Designing a minibinder against a PemK/MazF family toxin

This site asks a binder to satisfy different kinds of chemistry at once. Its exposed hydrophobic side chains favor nonpolar cover, while its arginines and backbone groups need polar partners to replace the water they lose on binding. The target is a PemK/MazF family toxin from a type II toxin-antitoxin system of Actinomycetes, and the binder has 77 residues. All structures and outcomes described here are model predictions, and none comes from an experiment.

Target sequence: MSNRFFRGQIWAATLPGLSEEEFYLVISQNPRNHGLGTALVVRITSKVKPDLASIVRIPAGEPVRGRVLCDDIEEMRDADAHRLLGAFSPLTMRMVSRALRVALALD

Starting binder sequence: MPLPESFRAFLSESEYDTLASYIRWARRAFKDDPDFVARLEELNAAGDRASFRELKRLLVERMRGEEGFKEDDLDFA

This is the structural model for those sequences.
């Protein structure tokens, strides 16, 4: 089975139990994505959110705008994903990695 | 700079679009290194499997040490 999920990608997807398409950032490592055929993702929103260390404001120049909700971790299956919107830069992924450490109480 | 269509012969749609996103970012991020940008453009114009492998190696080498970059992020088939 060909795995199409790579860390850093942004997908438009509709997860099970939800009626609306949302944008999701792939945060899981590629060996896991390839081995299981799914991805762990966090949701991207255009809504105003509190200033929390677990929420990343997307820098200018990235494929999408908004905020990454790093405490809102979900699993995305291949059938859930509709189209690839691009991939975040290493700079933005650094911000996401730091926010995930906060959200998950990791050092 | 669009990737060569010939890369689709050995990259999946997901791999192709992800690489394209990285190259677009890298050209902006390293615009002050004209030799690097010129090398990216040269490899892109060549459009063969050998130039793809060198392009990937060049990107990984250039981004090594960036905190948000993991070396297997570009581990395409």
């Amino acid at each position: 089975m060909s795995n199409r999920f790579f860390r850093g990608q942004i997908w438009a997807a509709t997860l099970p139990g939800l009626s609306e398409e949302e944008f999701y950032l792939v945060i899981s490592q590629n060996p896991r994505n390839h081995g299981l055929g799914t991805a762990l993702v966090v949701r991207i929103t255009s809504k105003v959110k509190p200033d929390l260390a677990s929420i990343v404001r997307i820098p200018a120049g990235e494929p999408v705008r908004g905020r990454v909700l790093c405490d809102d971790i979900e699993e995305m299956r291949d059938a859930d994903a509709h189209r690839l919107l691009g991939a975040f830069s290493p700079l933005t992924m650094r911000m996401v990695s730091r926010a995930l450490r906060v959200a998950l109480a990791l050092d | 700079m669009p990737l060569p269509e010939s890369f689709r012969a050995f990259l999946s749609e997901s791999e192709y679009d992800t690489l394209a996103s990285y190259i677009r970012w890298a050209r902006r991020a390293f615009k002050d290194d004209p030799d690097f940008v010129a090398r990216l453009e040269e490899l892109n114009a060549a459009g063969d499997r050998a130039s793809f492998r060198e392009l990937k190696r060049l990107l990984v080498e250039r981004m090594r040490g960036e905190e948000g970059f993991k070396e297997d992020d570009l581990d395409f088939a």

The binder's second helix runs past target Phe6, Gln9 and the stretch from Leu84 to Pro90. Its fourth helix and following loop reach target Arg7, Asn30, Arg94 and Arg98. Every swap is made in the binder, on the running best, which is initially the starting design.

Trial 1 combines S21A and K70S. Binder Ser21 rests against target Gly86 and Ala87 and hydrogen bonds to the Ala87 backbone, while binder Lys70 lies against the like-charged target Arg7. The pair is expected to reduce affinity sharply. The variant cannot be placed reliably, so any relief of charge repulsion appears insufficient.

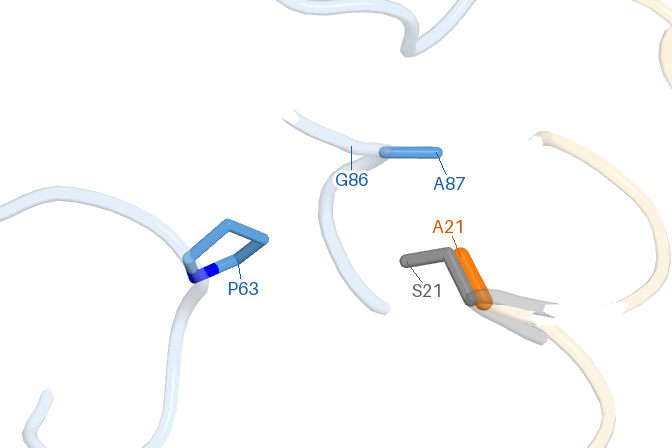
S21A near target Pro63, Gly86 and Ala87, overlaid on the earlier pose, with the old side chain gray, the new one orange and target residues blue. Each close-up shows one of several predicted models, with close polar atoms joined by dashes; some don't hold up in repeat predictions, and the text doesn't count them.

Trial 2 makes S21A alone, removing the hydroxyl beside the target Ala87 backbone. Again a large reduction in affinity is expected, with no dependable binding geometry. The starting arrangement probably relies on the serine's hydrogen bond.

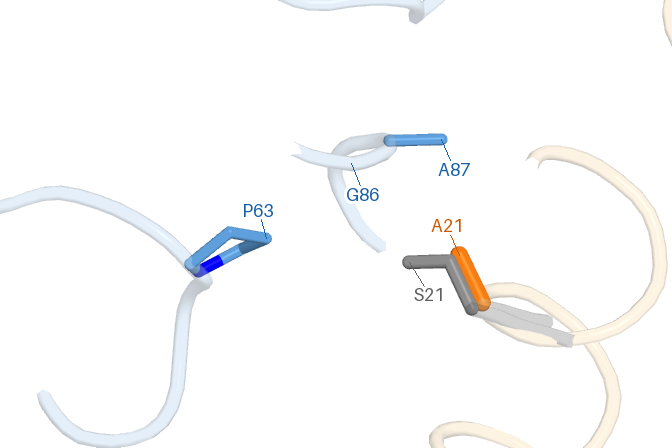
S21A overlaid on the earlier pose, with target Pro63, Gly86 and Ala87.

Trial 3 pairs E15K with E67Y. Binder Glu15 leans on target Phe6, and binder Glu67 forms salt bridges with target Arg94 and Arg98. Expected affinity falls steeply, and the placement becomes uncertain. Losing acidic groups near an arginine-rich surface is a plausible cause, though the swaps cannot be separated.

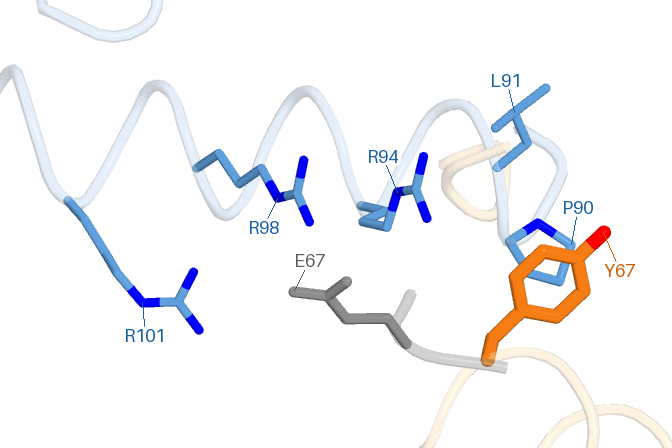
E67Y overlaid on the earlier pose, with target Pro90, Leu91, Arg94, Arg98 and Arg101.

Trial 4 tests E15I, replacing the glutamate against target Phe6 with a hydrocarbon. This is expected to reduce affinity greatly, and no clear complex emerges. Isoleucine might seem a natural partner for a ring, but the glutamate's charge or flexible shape may matter more.

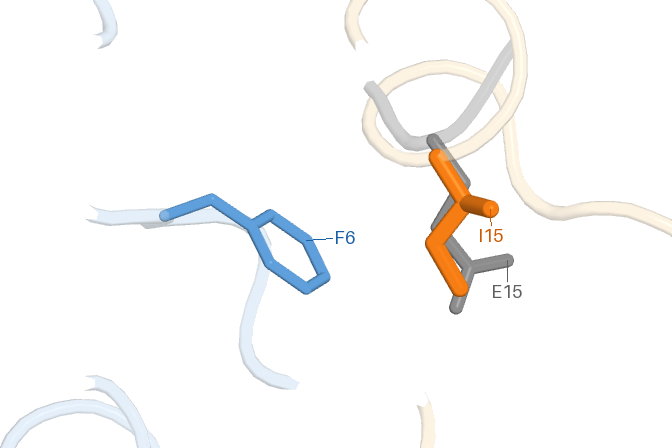
E15I overlaid on the earlier pose, with target Phe6.

Trial 5 brings together E15K, S21N and F76R. Binder Glu15 and Phe76 both touch target Phe6, and binder Ser21 bonds to target Ala87. A severe loss of affinity is expected. With no trustworthy structure to inspect, one can only suspect that added positive charge suits the surroundings of target Phe6 poorly.

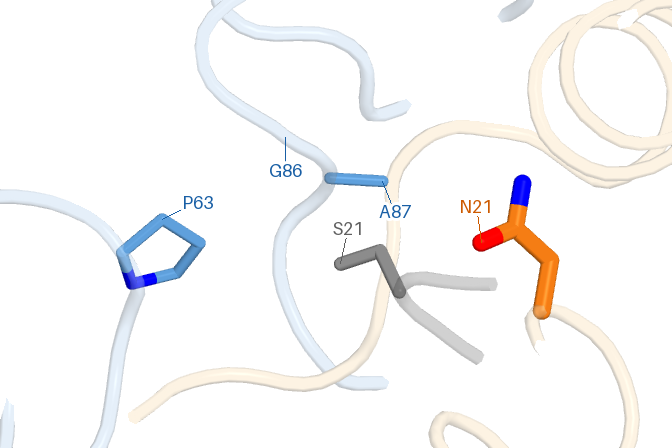
S21N overlaid on the earlier pose, with target Pro63, Gly86 and Ala87.

Trial 6 makes T18V, where binder Thr18 hydrogen bonds to target Gln9. The swap is expected to reduce affinity substantially, leaving the binder's position unresolved. Valine has nearly the shape of threonine but no hydroxyl, which suggests that this arrangement needs the bond.

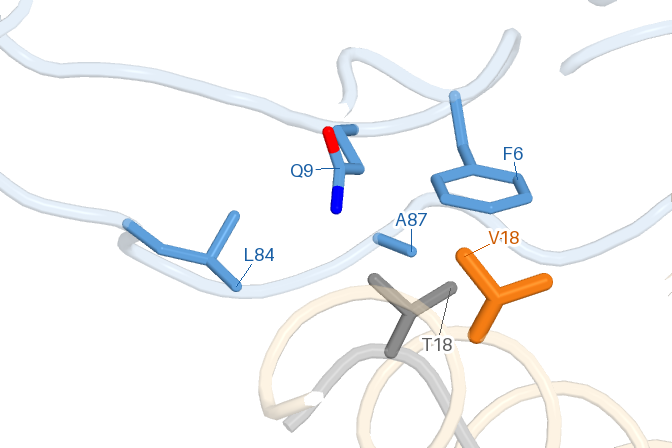
T18V with target Phe6, Gln9, Leu84 and Ala87.

Trial 7 combines S14G, D17V and S21A. Binder Ser14 hydrogen bonds to target Gln9 and the Arg4 backbone, binder Asp17 touches target Leu84, and binder Ser21 bonds to target Ala87. Together the swaps are expected to enhance affinity, and all are carried into the new running best.

The binder shifts. Its Gly14 only grazes the target, Val17 covers target Leu84, Gly86 and Ala87, and Ala21 sits against target Ala87. Binder Thr18 and Arg28 lose their hydrogen bonds to target Gln9 and Gly61, and binder Phe69 leaves target Pro90. Small and nonpolar side chains may let the helix settle into a fit less dependent on hydroxyls. No single swap can take the credit, but S21A is evidently tolerated in this company.

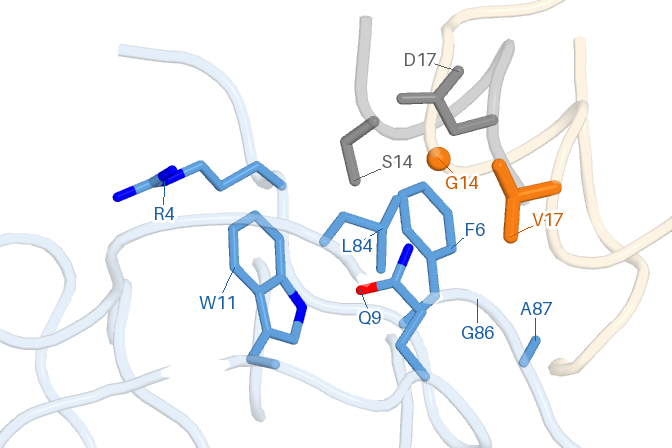
S14G and D17V with target Arg4, Phe6, Gln9, Trp11, Leu84, Gly86 and Ala87.

Trial 8 makes Y22H, V60I and D72S. Binder Tyr22 touches target Pro90, Val60 has no lasting target contact, and the Asp72 backbone bonds to target Asn30 beside Pro31. The set is expected to reduce affinity. The new residues keep the same partners, and binder Glu13 gains contact with target Leu84, so the contacts do not explain the loss.

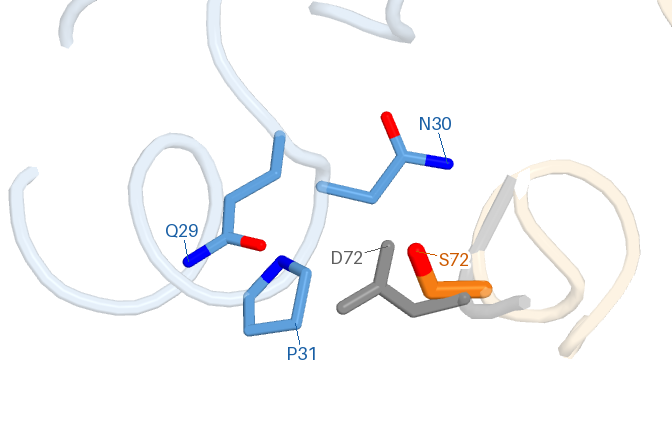
D72S with target Gln29, Asn30 and Pro31.

Trial 9 introduces T18Y, A21S and D72S. Binder Thr18 now just brushes target Phe6, Gln9 and Ala87, binder Ala21 meets target Ala87, and binder Asp72 adjoins target Asn30 and Pro31. Affinity is expected to drop heavily, and the complex is poorly defined. Tyrosine may be too bulky for position 18, although the other swaps could contribute.

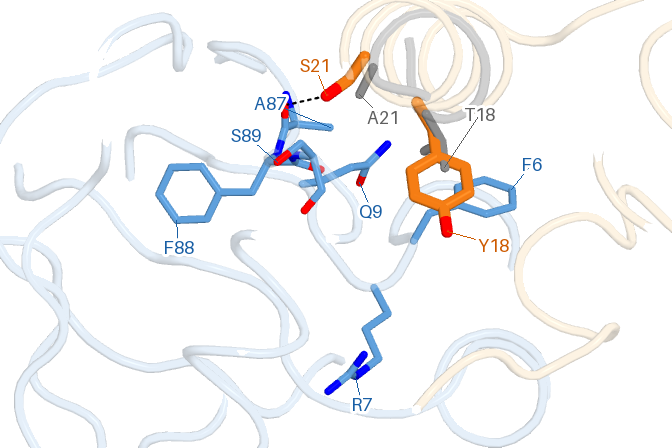
A21S and T18Y with target Phe6, Arg7, Gln9, Ala87, Phe88 and Ser89.

Trial 10 pairs S12W with G14M. Both original residues skim target Phe6, and binder Gly14 also approaches target Gln9 and Leu84. The pair is expected to reduce affinity markedly, with no reliable placement. Light contact need not mean spare room, and these larger side chains may hold the helix away.

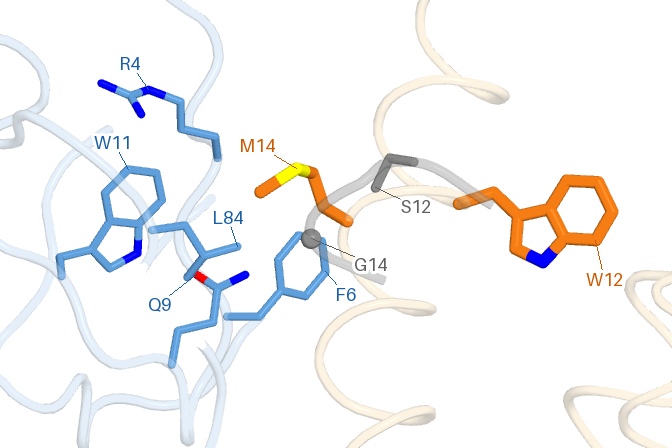
G14M and S12W with target Arg4, Phe6, Gln9, Trp11 and Leu84.

Trial 11 combines A21V, E66K and E67I. Binder Ala21 touches target Ala87, Glu66 has no steady partner, and Glu67 lies along target Arg94 and Arg98, forming a salt bridge with the latter. Much lower affinity is expected, and the geometry is uncertain. Crowding at position 21 or the loss of negative charge could be responsible.

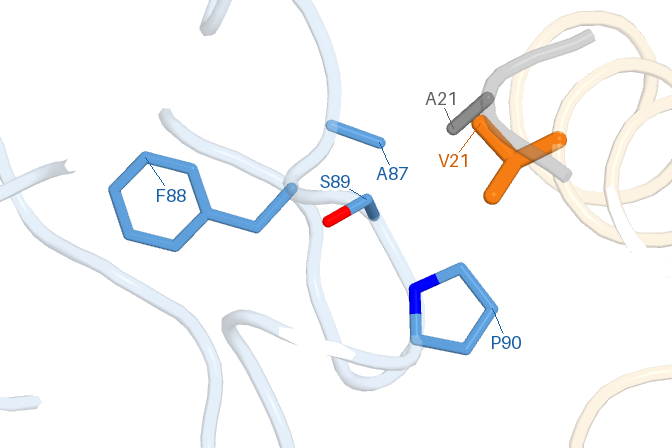
A21V with target Ala87, Phe88, Ser89 and Pro90.

Trial 12 makes R28V, E67Y and K70N. Binder Arg28 grazes target Ala60 and Leu91, binder Glu67 pairs with target Arg98, and binder Lys70 lies along target Arg7. These swaps are expected to reduce affinity drastically. No convincing complex forms, perhaps because tyrosine cannot replace the salt bridge.

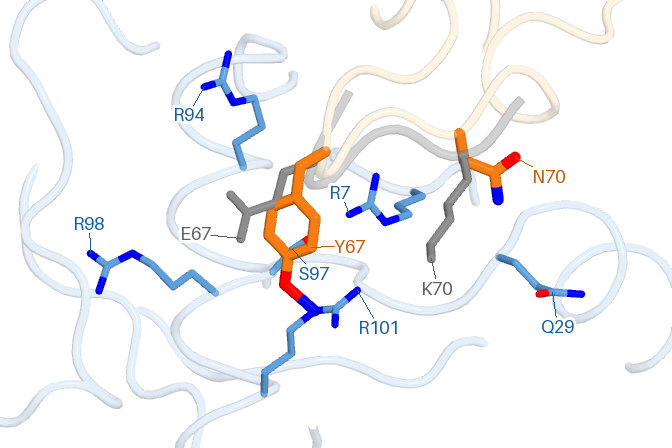
E67Y and K70N with target Arg7, Gln29, Arg94, Ser97, Arg98 and Arg101.

Trial 13 joins E67T, at the salt bridge to target Arg98, with F69L, where the phenylalanine lightly touches target Arg7. The expected reduction in affinity is large, and the placement is again doubtful. The recurring losses point toward a need for binder Glu67, although it has never been swapped alone.

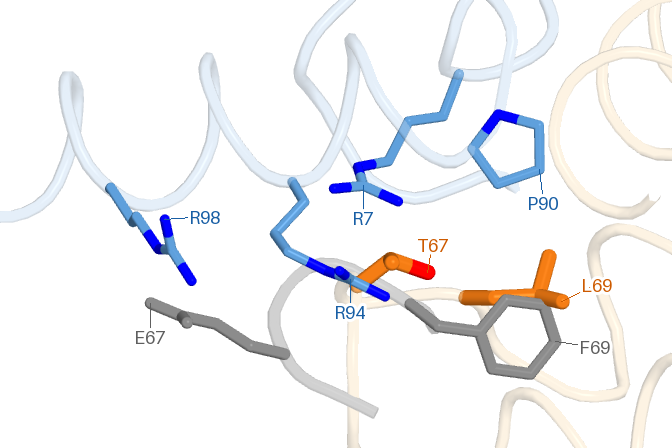
E67T and F69L overlaid on the earlier pose, with target Arg7, Pro90, Arg94 and Arg98.

Trial 14 tests A21V, A29R and F76L. Binder Ala21 meets target Ala87, Ala29 makes no consistent contact, and Phe76 rests on target Phe6. Affinity is expected to suffer badly, and the binder finds no settled position. A21V is shared with trial 11, hinting that a branched side chain fits poorly so near the target strand.

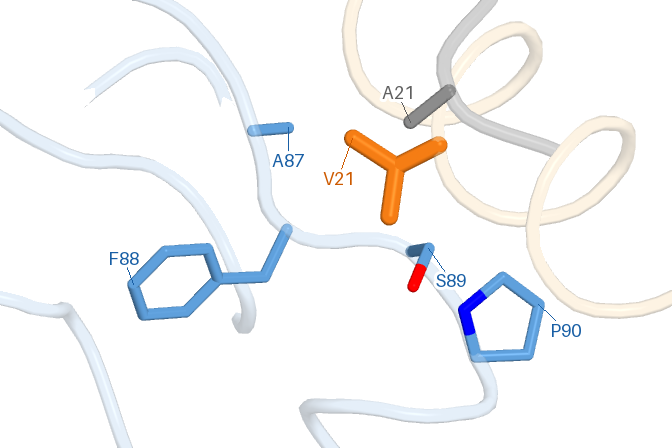
A21V with target Ala87, Phe88, Ser89 and Pro90.

Trial 15 returns to T18V, with binder Thr18 now in only glancing contact with target Phe6, Gln9 and Ala87. The swap is expected to enhance affinity greatly and joins the running best.

Val18 itself touches the target only lightly. However, the binder Gly14 backbone gains a hydrogen bond to target Gln9, and binder Trp25 reaches target Glu62, while binder Val17 loses contact with target Ala87. The contrast with trial 6 probably lies in the hydroxyl, which had a partner then but lost it in the shift. Removing an unpaired polar group can lower the cost of excluding water.

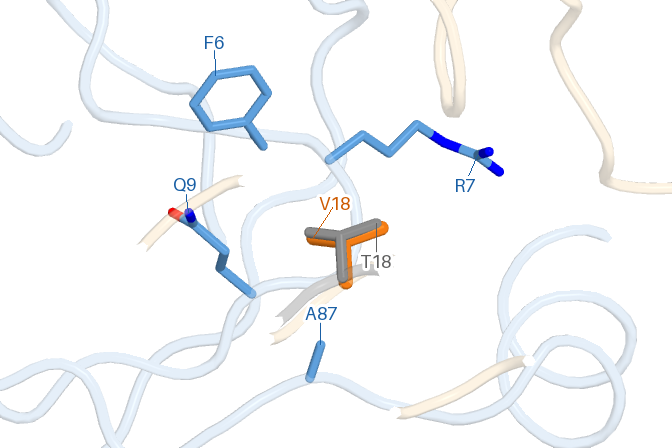
T18V with target Phe6, Arg7, Gln9 and Ala87.

Trial 16 pairs E15N, beside target Phe6, with K70R, beside target Arg7. A large loss of affinity is expected. Both contacts persist, and binder Arg70 adds a hydrogen bond to target Gln29. Binder Trp25 trades target Gly61 and Glu62 for Pro90, and binder Arg28 leaves target Leu91. The cause is unclear, but the result fits the other losses on replacing binder Glu15.

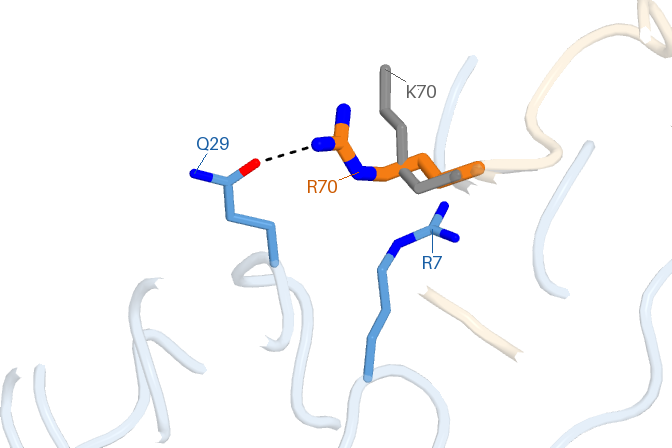
K70R with target Arg7 and Gln29.

Trial 17 combines V17A and W25Y. Binder Val17 covers target Leu84 and Gly86, and binder Trp25 spans target Gly61, Glu62, Ser89 and Leu91. The pair is expected to reduce affinity strongly. Binder Ala17 no longer reaches target Leu84, while binder Tyr25 touches target Pro90 and Leu91 and hydrogen bonds to Arg94. Binder Arg28 and Ala29 both leave target Leu91. Lost nonpolar cover probably outweighs the contacts gained.

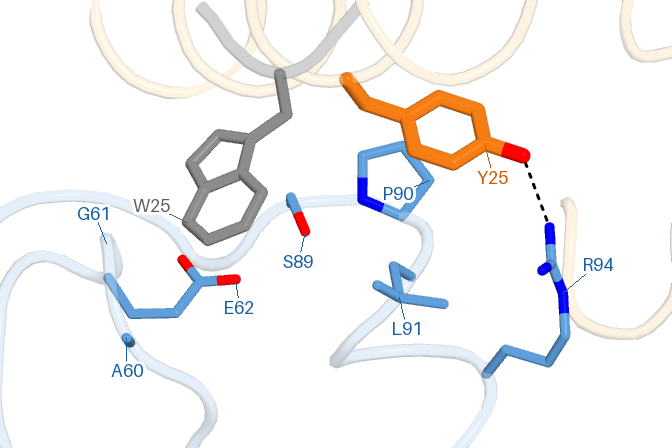
W25Y with target Ala60, Gly61, Glu62, Ser89, Pro90, Leu91 and Arg94.

Trial 18 makes P4S and F76L. Binder Pro4 has no regular target contact, and binder Phe76 lies against target Phe6. Enhanced affinity is expected, and both swaps enter the running best. Binder Leu76 keeps the Phe6 contact, Ser4 still has no partner, and binder Trp25 and Met63 gain contact with target Pro90. Trp25 leaves target Gly61 and Glu62, but a similar move accompanied the loss in trial 16, so it cannot explain the gain alone. Leucine evidently serves at position 76, though the benefit could come from either swap.

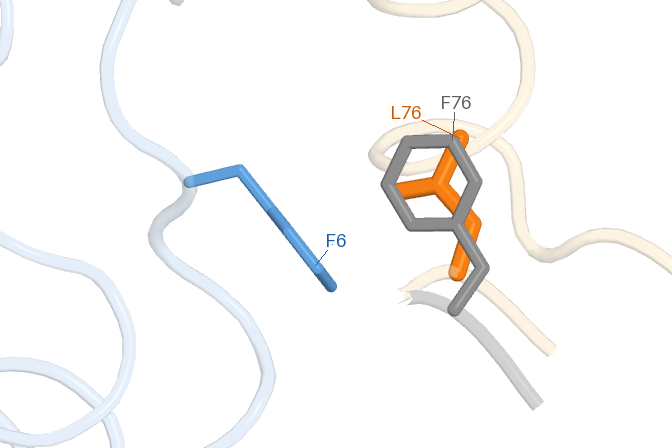
F76L with target Phe6.

Trial 19 tests D72T, where the aspartate touches target Pro31 and its backbone bonds to target Asn30. Expected affinity is essentially unchanged, and the running best keeps aspartate. Threonine preserves both contacts, probably because a backbone hydrogen bond asks little of the side chain.

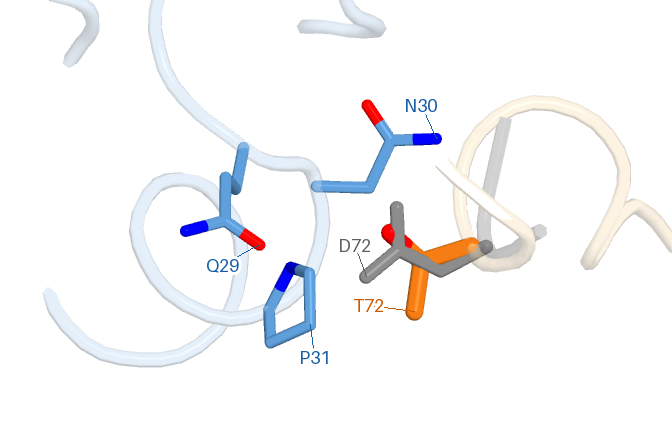
D72T with target Gln29, Asn30 and Pro31.

The best design overall is that of trial 18, carrying P4S, S14G, D17V, T18V, S21A and F76L. Its interface is modelled with confidence, and its predicted affinity is far above that of the start.

Final binder sequence: MPLSESFRAFLSEGEYVVLAAYIRWARRAFKDDPDFVARLEELNAAGDRASFRELKRLLVERMRGEEGFKEDDLDLA

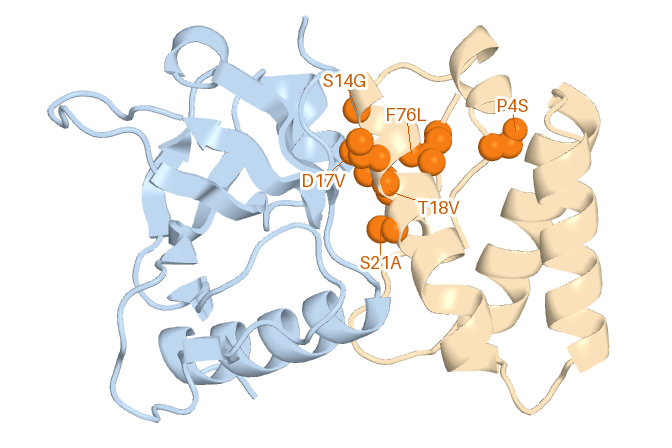
The final complex, with the target pale blue, the binder pale orange and side chains that differ from the start as orange spheres.

The predictions favor a binder helix with a compact, largely nonpolar face: Gly14 with its backbone bonded to target Gln9, Val17 over target Leu84 and Gly86, Val18 beside it, and Ala21 against target Ala87. These choices depend on one another, since Val18 and Ala21 each fare poorly when added alone to the starting design. Larger nonpolar groups at binder Tyr22, Trp25 and Met63 cover target Pro90, and binder Leu76 meets target Phe6.

Around this face, the predictions favor keeping binder Glu15 beside target Phe6 and binder Glu67 paired with target Arg98 and Arg101. Binder Asp73 pairs with target Arg7, and binder Arg24 with target Glu62, though neither was varied. Binder positions 68 and 72 bond through their backbones, and 72 accepts aspartate or threonine. The changes to avoid, mostly inferred from combined swaps, are added bulk at binder positions 14, 18 and 21, smaller side chains at 17 and 25, loss of the glutamates at 15 and 67, and removal of a hydroxyl that still has a hydrogen bonding partner unless the surrounding fit changes with it.